# Side-chain preferences of a minibinder for DeoD-type purine nucleoside phosphorylase

This site on DeoD-type purine nucleoside phosphorylase, from Gammaproteobacteria, mixes nonpolar and charged chemistry. Its helices present proline, isoleucine and small polar side chains, a loop presents two adjacent aromatic rings, and arginines and acidic residues lie among them. A binder has to cover the nonpolar surface while leaving the polar groups with either a partner or access to water.

Target sequence: MTPHINASLNDIAEIVLMPGDPLRAKYIAENYLEDARLVSDVRNMFAFTGFYKGVRISVMGHGMGIPSVSIYAHELIHEYGAKKLIRVGSCGGVAEDINLRDIIVVNAASTGSGTNRARFAGYDYASVPDFEMLKNCWQTADELQTKVRVGGIFTNDFFYGDPDNLLPALQKMNILAMDMESAALFAIAAESRVQALSIITVSDHVVKGGEMSVLERQTTFDQMMVLALETAIRD

Starting binder, 80 residues: GFSSDDYKALADLLDIYDADNNGDKAEEHRLFVAFFDPNSPIPDSRRKIAEAEFPNGIEEILRKEFGEDSEALQMYREFQ

All complexes described here are models, and all outcomes are predicted from them rather than measured.

In the starting model, the binder's first helix runs across target Pro67, Ser68, Ile71 and His74 and forms salt bridges with target Arg43. Its amino terminus and third helix meet the target helix spanning Gly114 to Arg119, and side chains from several binder segments gather around target Tyr160. Each variant is built on and compared with the template, meaning the best design so far, which is initially the starting binder.

## The third helix and the surroundings of target Tyr160

The first variant combines Lys48Met and Ala52Thr in the binder's third helix. Lys48 only grazes target Ala118, while Ala52 rests against target Gly114 and Thr115 and shares a backbone hydrogen bond with Gly114. The pair is disfavored by the calculation. Both new residues keep the old contacts. Elsewhere, binder Glu53 gains a hydrogen bond to target Thr115 and binder Pro55 meets target Phe158, but binder Leu13 leaves target Pro67. The branched threonine may alter how the binder sits, although the two replacements cannot be separated here.

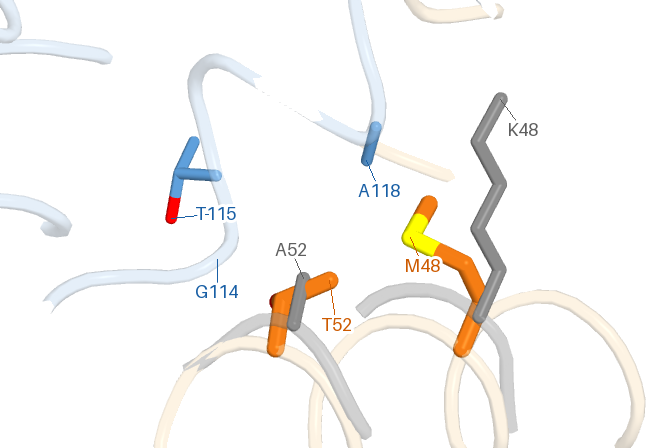
Lys48Met and Ala52Thr beside target Gly114, Thr115 and Ala118, with old side chains in gray, new ones in orange and target residues in blue. The close-ups each come from a single predicted structure, whose polar contacts are dashed; the text goes by what most predictions agree on, which may be fewer bonds.

Phe32Ile, in the binder's second helix, comes with Phe54Asp, in the loop after the third. Both phenylalanines lie against target Tyr160. This variant scores far below the template, and the model cannot place it reliably. Taking two rings away from the tyrosine and adding a charge probably spoils a nonpolar cluster, but either replacement could dominate.

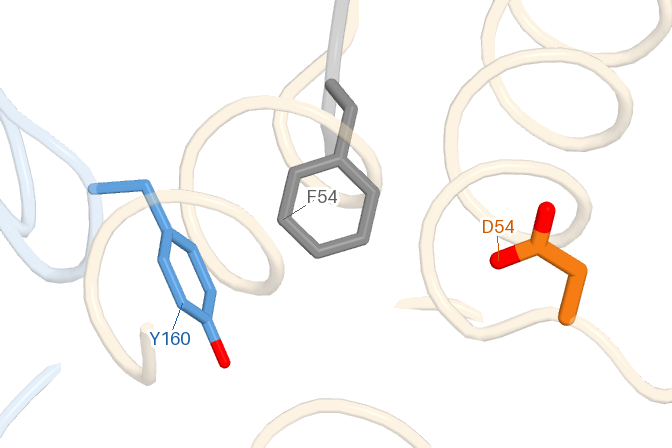
Phe54Asp near target Tyr160, with the variant laid onto the template's pose.

## The helical face of the target and nearby Arg43

Leu14Ala shortens a side chain in the binder's first helix that contacts target Ser68. It is predicted to destabilize the complex greatly. No dependable binding arrangement emerges, which suggests that leucine fills space that a methyl group cannot.

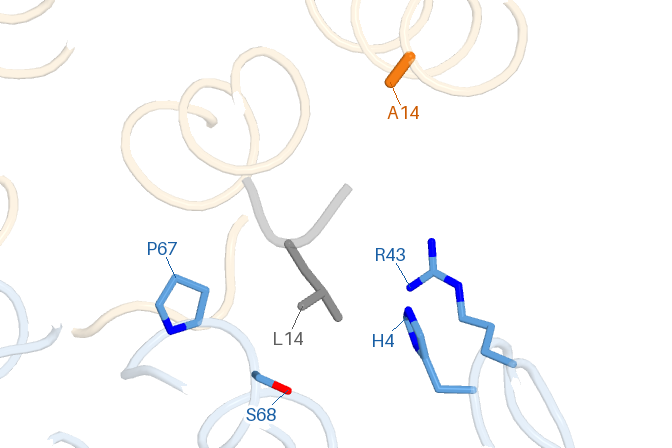
Leu14Ala overlaid on the template's pose, with target His4, Arg43, Pro67 and Ser68.

Binder Ala52Thr now appears alone, replacing the alanine that sits on target Gly114 and Thr115. It comes out far behind in the prediction, without a trustworthy model of the complex. Where two backbones approach closely enough to hydrogen bond, there may be little room for a branched side chain. The contacts do not explain why the penalty is smaller when Lys48Met is also present.

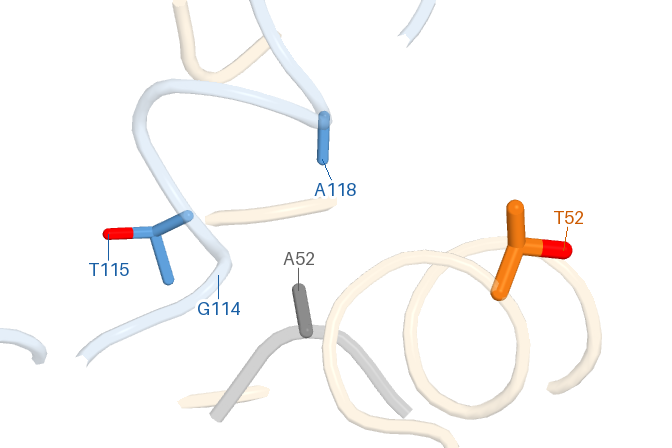
Ala52Thr overlaid on the template's pose, beside target Gly114, Thr115 and Ala118.

Gly1Ala and Asp18Ala alter the binder's amino terminus and first helix. Gly1 makes a backbone hydrogen bond with target Arg119, and Asp18 forms a salt bridge with target Arg43. The calculation strongly disfavors the combination and leaves its placement uncertain. Alanine cannot form the salt bridge, which is a plausible cause, though reduced backbone freedom at the terminus could also matter.

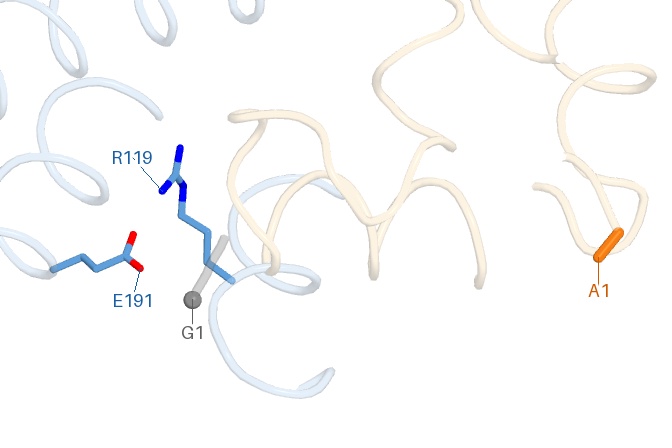
Gly1Ala in the template's pose, near target Arg119 and Glu191.

Tyr7Phe and Leu10Val both fall early in the binder's first helix. Tyr7 leans on target His74 and hydrogen bonds to target Arg119, while Leu10 covers target Pro67 and Ile71. Together they are predicted to be highly deleterious. The model settles on no reliable geometry, so the missing hydroxyl and the shorter aliphatic side chain both remain possible causes.

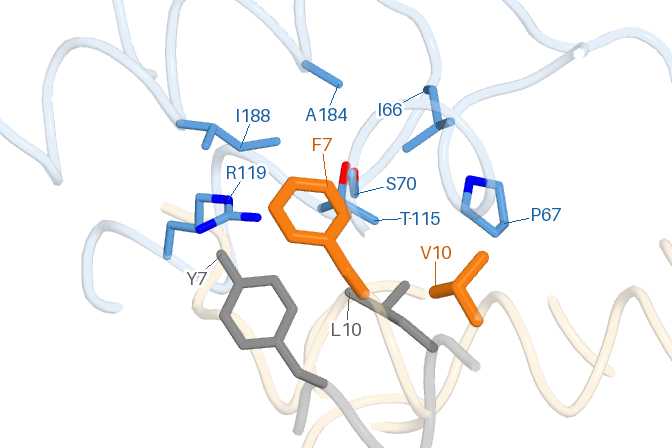
Tyr7Phe and Leu10Val laid onto the template's pose, among target residues including Pro67, Ser70, Arg119 and Ile188.

Another first-helix variant joins Leu14Ala to Asp18Glu, changing the binder residues that meet target Ser68 and Arg43, respectively. It scores far below the template, and its contacts cannot be read with confidence. Leu14Ala carries a large penalty by itself, so this says little about glutamate at position 18, except that it does not compensate.

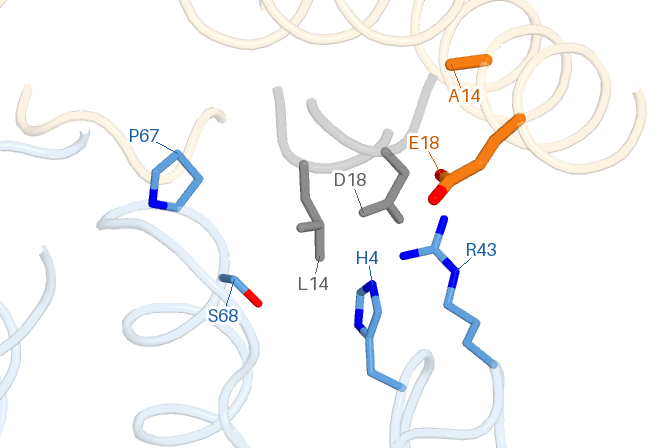
Leu14Ala and Asp18Glu in the template's pose, with target His4, Arg43, Pro67 and Ser68.

Leu14Phe enlarges the binder residue against target Ser68, while Glu28Asp shortens a second-helix residue that hydrogen bonds to target Tyr160. The pair is predicted to destabilize the complex severely, and no convincing placement is found. The ring may be too bulky, or aspartate may fall short of the tyrosine. Neither effect is isolated.

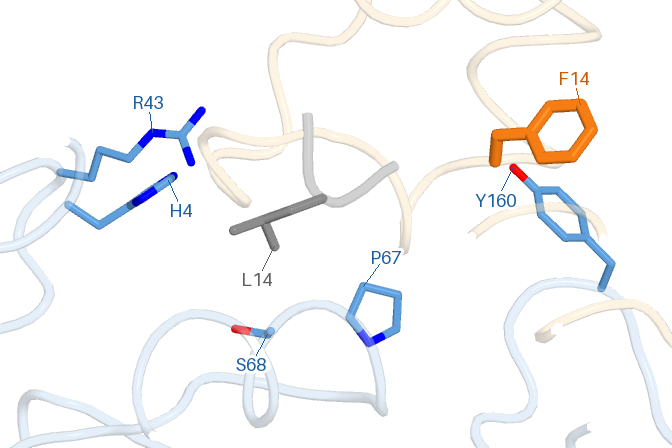
Leu14Phe overlaid on the template's pose, with target His4, Arg43, Pro67, Ser68 and Tyr160.

## The first two helices and the target's aromatic loop

Tyr17Glu replaces a ring in the binder's first helix that touches target Pro67, Phe159 and Tyr160. The replacement is predicted to be roughly neutral, and the template stays unchanged. Glu17 retains contact with Phe159 but lies near the like charge of target Asp157, and binder Leu13 loses contact with Pro67. These contacts do not explain the tolerance, but the result shows that a well-connected residue can still be replaceable.

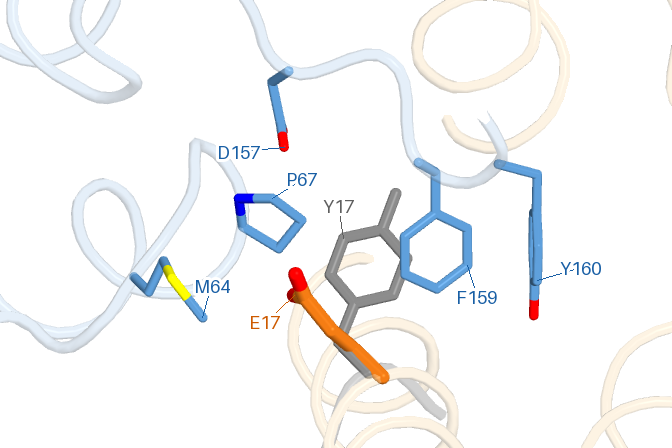
Tyr17Glu among target Met64, Pro67, Asp157, Phe159 and Tyr160.

Leu13Met and Asp20Lys lie along the same binder helix. Leu13 contacts target Pro67, and Asp20 just brushes target Phe159 and Tyr160. This variant comes out ahead in the prediction and becomes the template, carrying both replacements forward. Met13 keeps the proline contact, while Lys20 now lies against both rings. Lysine's long hydrocarbon stem and positive charge plausibly suit aromatic surfaces better than a short carboxylate does, but the flexible methionine may contribute as well.

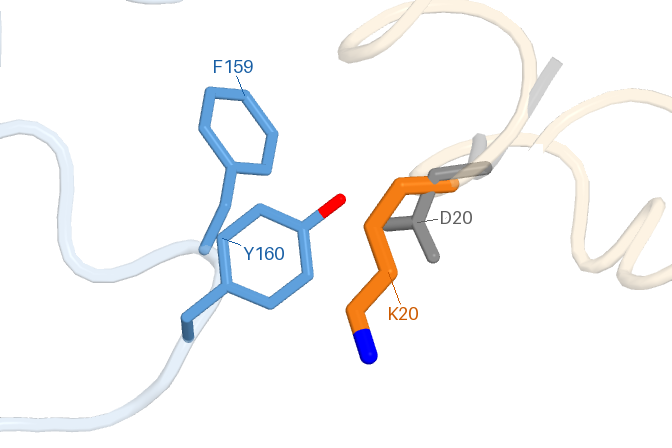
Asp20Lys beside target Phe159 and Tyr160.

Ala11Trp and Glu28Val change the binder's first and second helices. Ala11 makes only marginal contact with target His4 and Ile71, whereas Glu28 both rests against and hydrogen bonds to target Tyr160. The variant is strongly disfavored by the calculation, with no well-defined complex. Tryptophan may need more room than is available, and valine's side chain cannot supply the hydrogen bond. Either could account for the result.

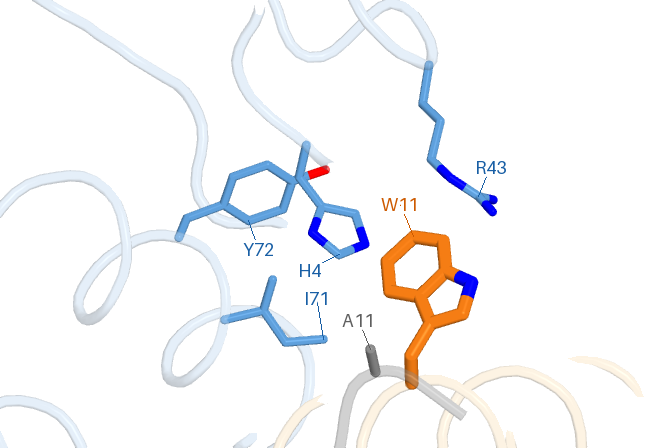
Ala11Trp with target His4, Arg43, Ile71 and Tyr72.

Asn21Ala removes an amide from a residue in the binder's first helix that contacts target Phe159. It is predicted to be beneficial, and Ala21 joins Met13 and Lys20 in the template. The alanine only skims target Met64 and Phe159, so added packing is an unlikely explanation. Its strong helix propensity may help, as may removing a polar group from beside the ring.

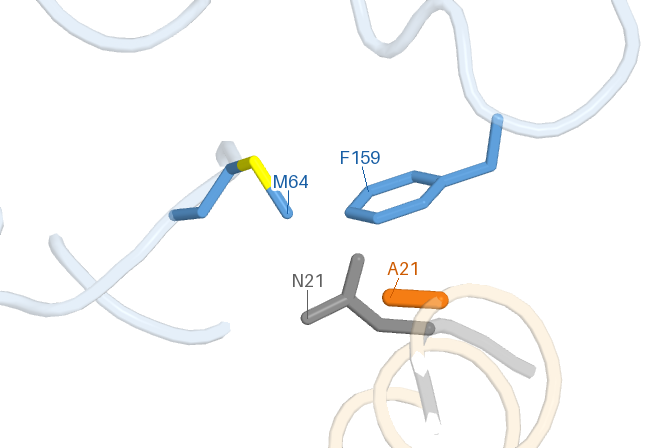
Asn21Ala next to target Met64 and Phe159.

Glu28Tyr puts a ring in place of the binder's second-helix glutamate, which touches and hydrogen bonds to target Tyr160. It scores below the template. Tyr28 contacts target Phe159 instead, and binder Tyr17, Lys20 and Phe32 all lose their packing against Tyr160. Binder Phe54 gains contact with Phe159, and the backbone of binder Phe2 gains a hydrogen bond to target Glu191. These additions apparently do not make up for the disturbed cluster around Tyr160.

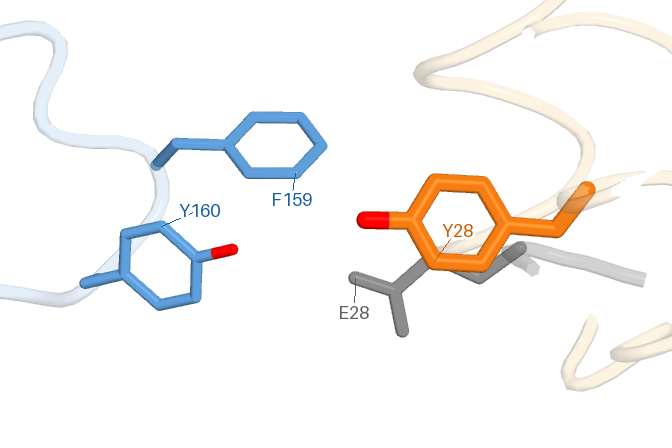
Glu28Tyr beside target Phe159 and Tyr160.

## The contact with target His74 and Arg119

Tyr7Lys places a flexible cation in the binder's first helix, where tyrosine meets target His74 and hydrogen bonds to target Arg119. The variant falls far behind in the prediction and cannot be positioned with confidence. Loss of the ring and a positive charge near the arginine are both likely costs.

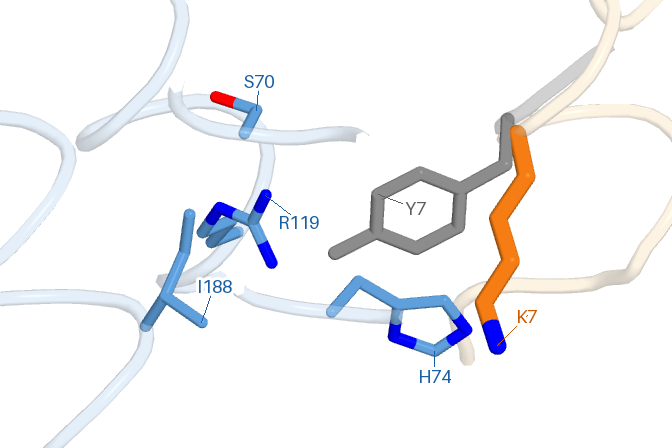
Tyr7Lys laid onto the template's pose, with target Ser70, His74, Arg119 and Ile188.

Binder Tyr7Phe, now alone, keeps the ring that meets target His74 and removes the hydroxyl available to target Arg119. It is predicted to be strongly deleterious. Phe7 still contacts His74, but the hydrogen bond is gone and the binder shifts. Binder Glu28 loses its packing against target Tyr160, and binder Ala52 and Glu53 lose theirs against target Thr115. The hydroxyl therefore seems to help align distant parts of the interface.

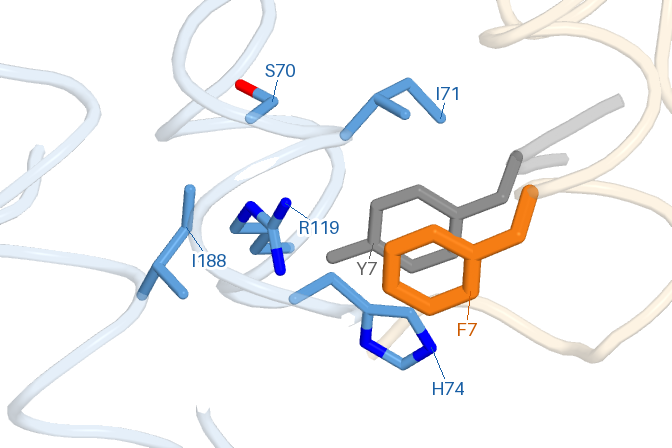
Tyr7Phe among target Ser70, Ile71, His74, Arg119 and Ile188.

Tyr7Arg offers a planar, hydrogen-bonding group in place of the binder tyrosine that contacts target His74 and Arg119. It scores far below the template, and the model yields no reliable complex. Arginine's side chain donates hydrogen bonds but cannot accept one from Arg119, and it probably repels that residue. Lysine, phenylalanine and arginine all lack tyrosine's acceptor oxygen, which may be their shared weakness.

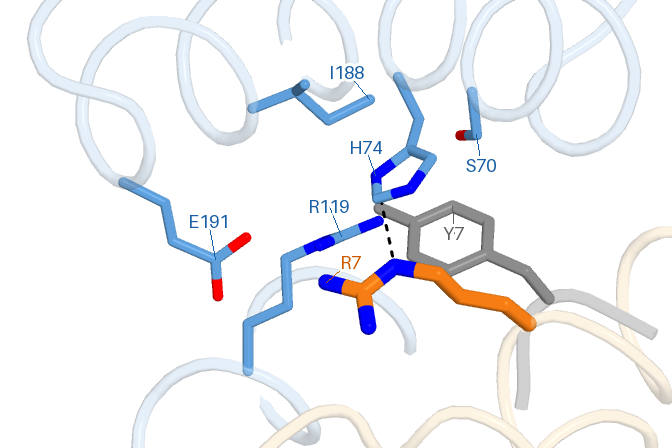
Tyr7Arg in the template's pose, with target Ser70, His74, Arg119, Ile188 and Glu191.

## The interface as a whole

The best design of the series carries Leu13Met, Asp20Lys and Asn21Ala, and it comes out far ahead of the starting binder in the prediction.

Final sequence: GFSSDDYKALADMLDIYDAKANGDKAEEHRLFVAFFDPNSPIPDSRRKIAEAEFPNGIEEILRKEFGEDSEALQMYREFQ

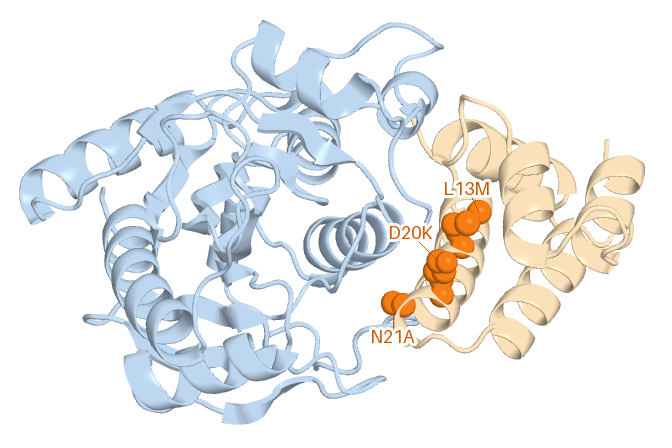
The final complex, with the target in pale blue, the binder in pale orange and the side chains that differ from the start as orange spheres.

Against the target's helices, the predictions favor tyrosine at binder position 7, leucine at 14 and a small alanine at 52, each supported by single replacements. They argue against removing the hydroxyl or adding a cation at 7, trimming 14 to alanine, or introducing a branched threonine at 52. The best model also retains binder Gly1 and Phe2 at target Arg119, binder Leu10 on target Pro67 and Ile71, and binder Asp15 and Asp18 at target Arg43, though none of these is tested alone.

At the target's aromatic loop, the predictions favor keeping Tyr160 surrounded, with binder Glu28 as a hydrogen-bond partner and, on the evidence of a paired replacement, Phe32 and Phe54 as aromatic neighbors. They prefer alanine to asparagine at binder position 21, and favor Met13 with Lys20 as a combination, while position 17 accepts either tyrosine or glutamate. The preferred binder lays nonpolar surface along target Pro67, Phe159 and Tyr160 while preserving its hydrogen bonds to target Gly114, Arg119 and Tyr160.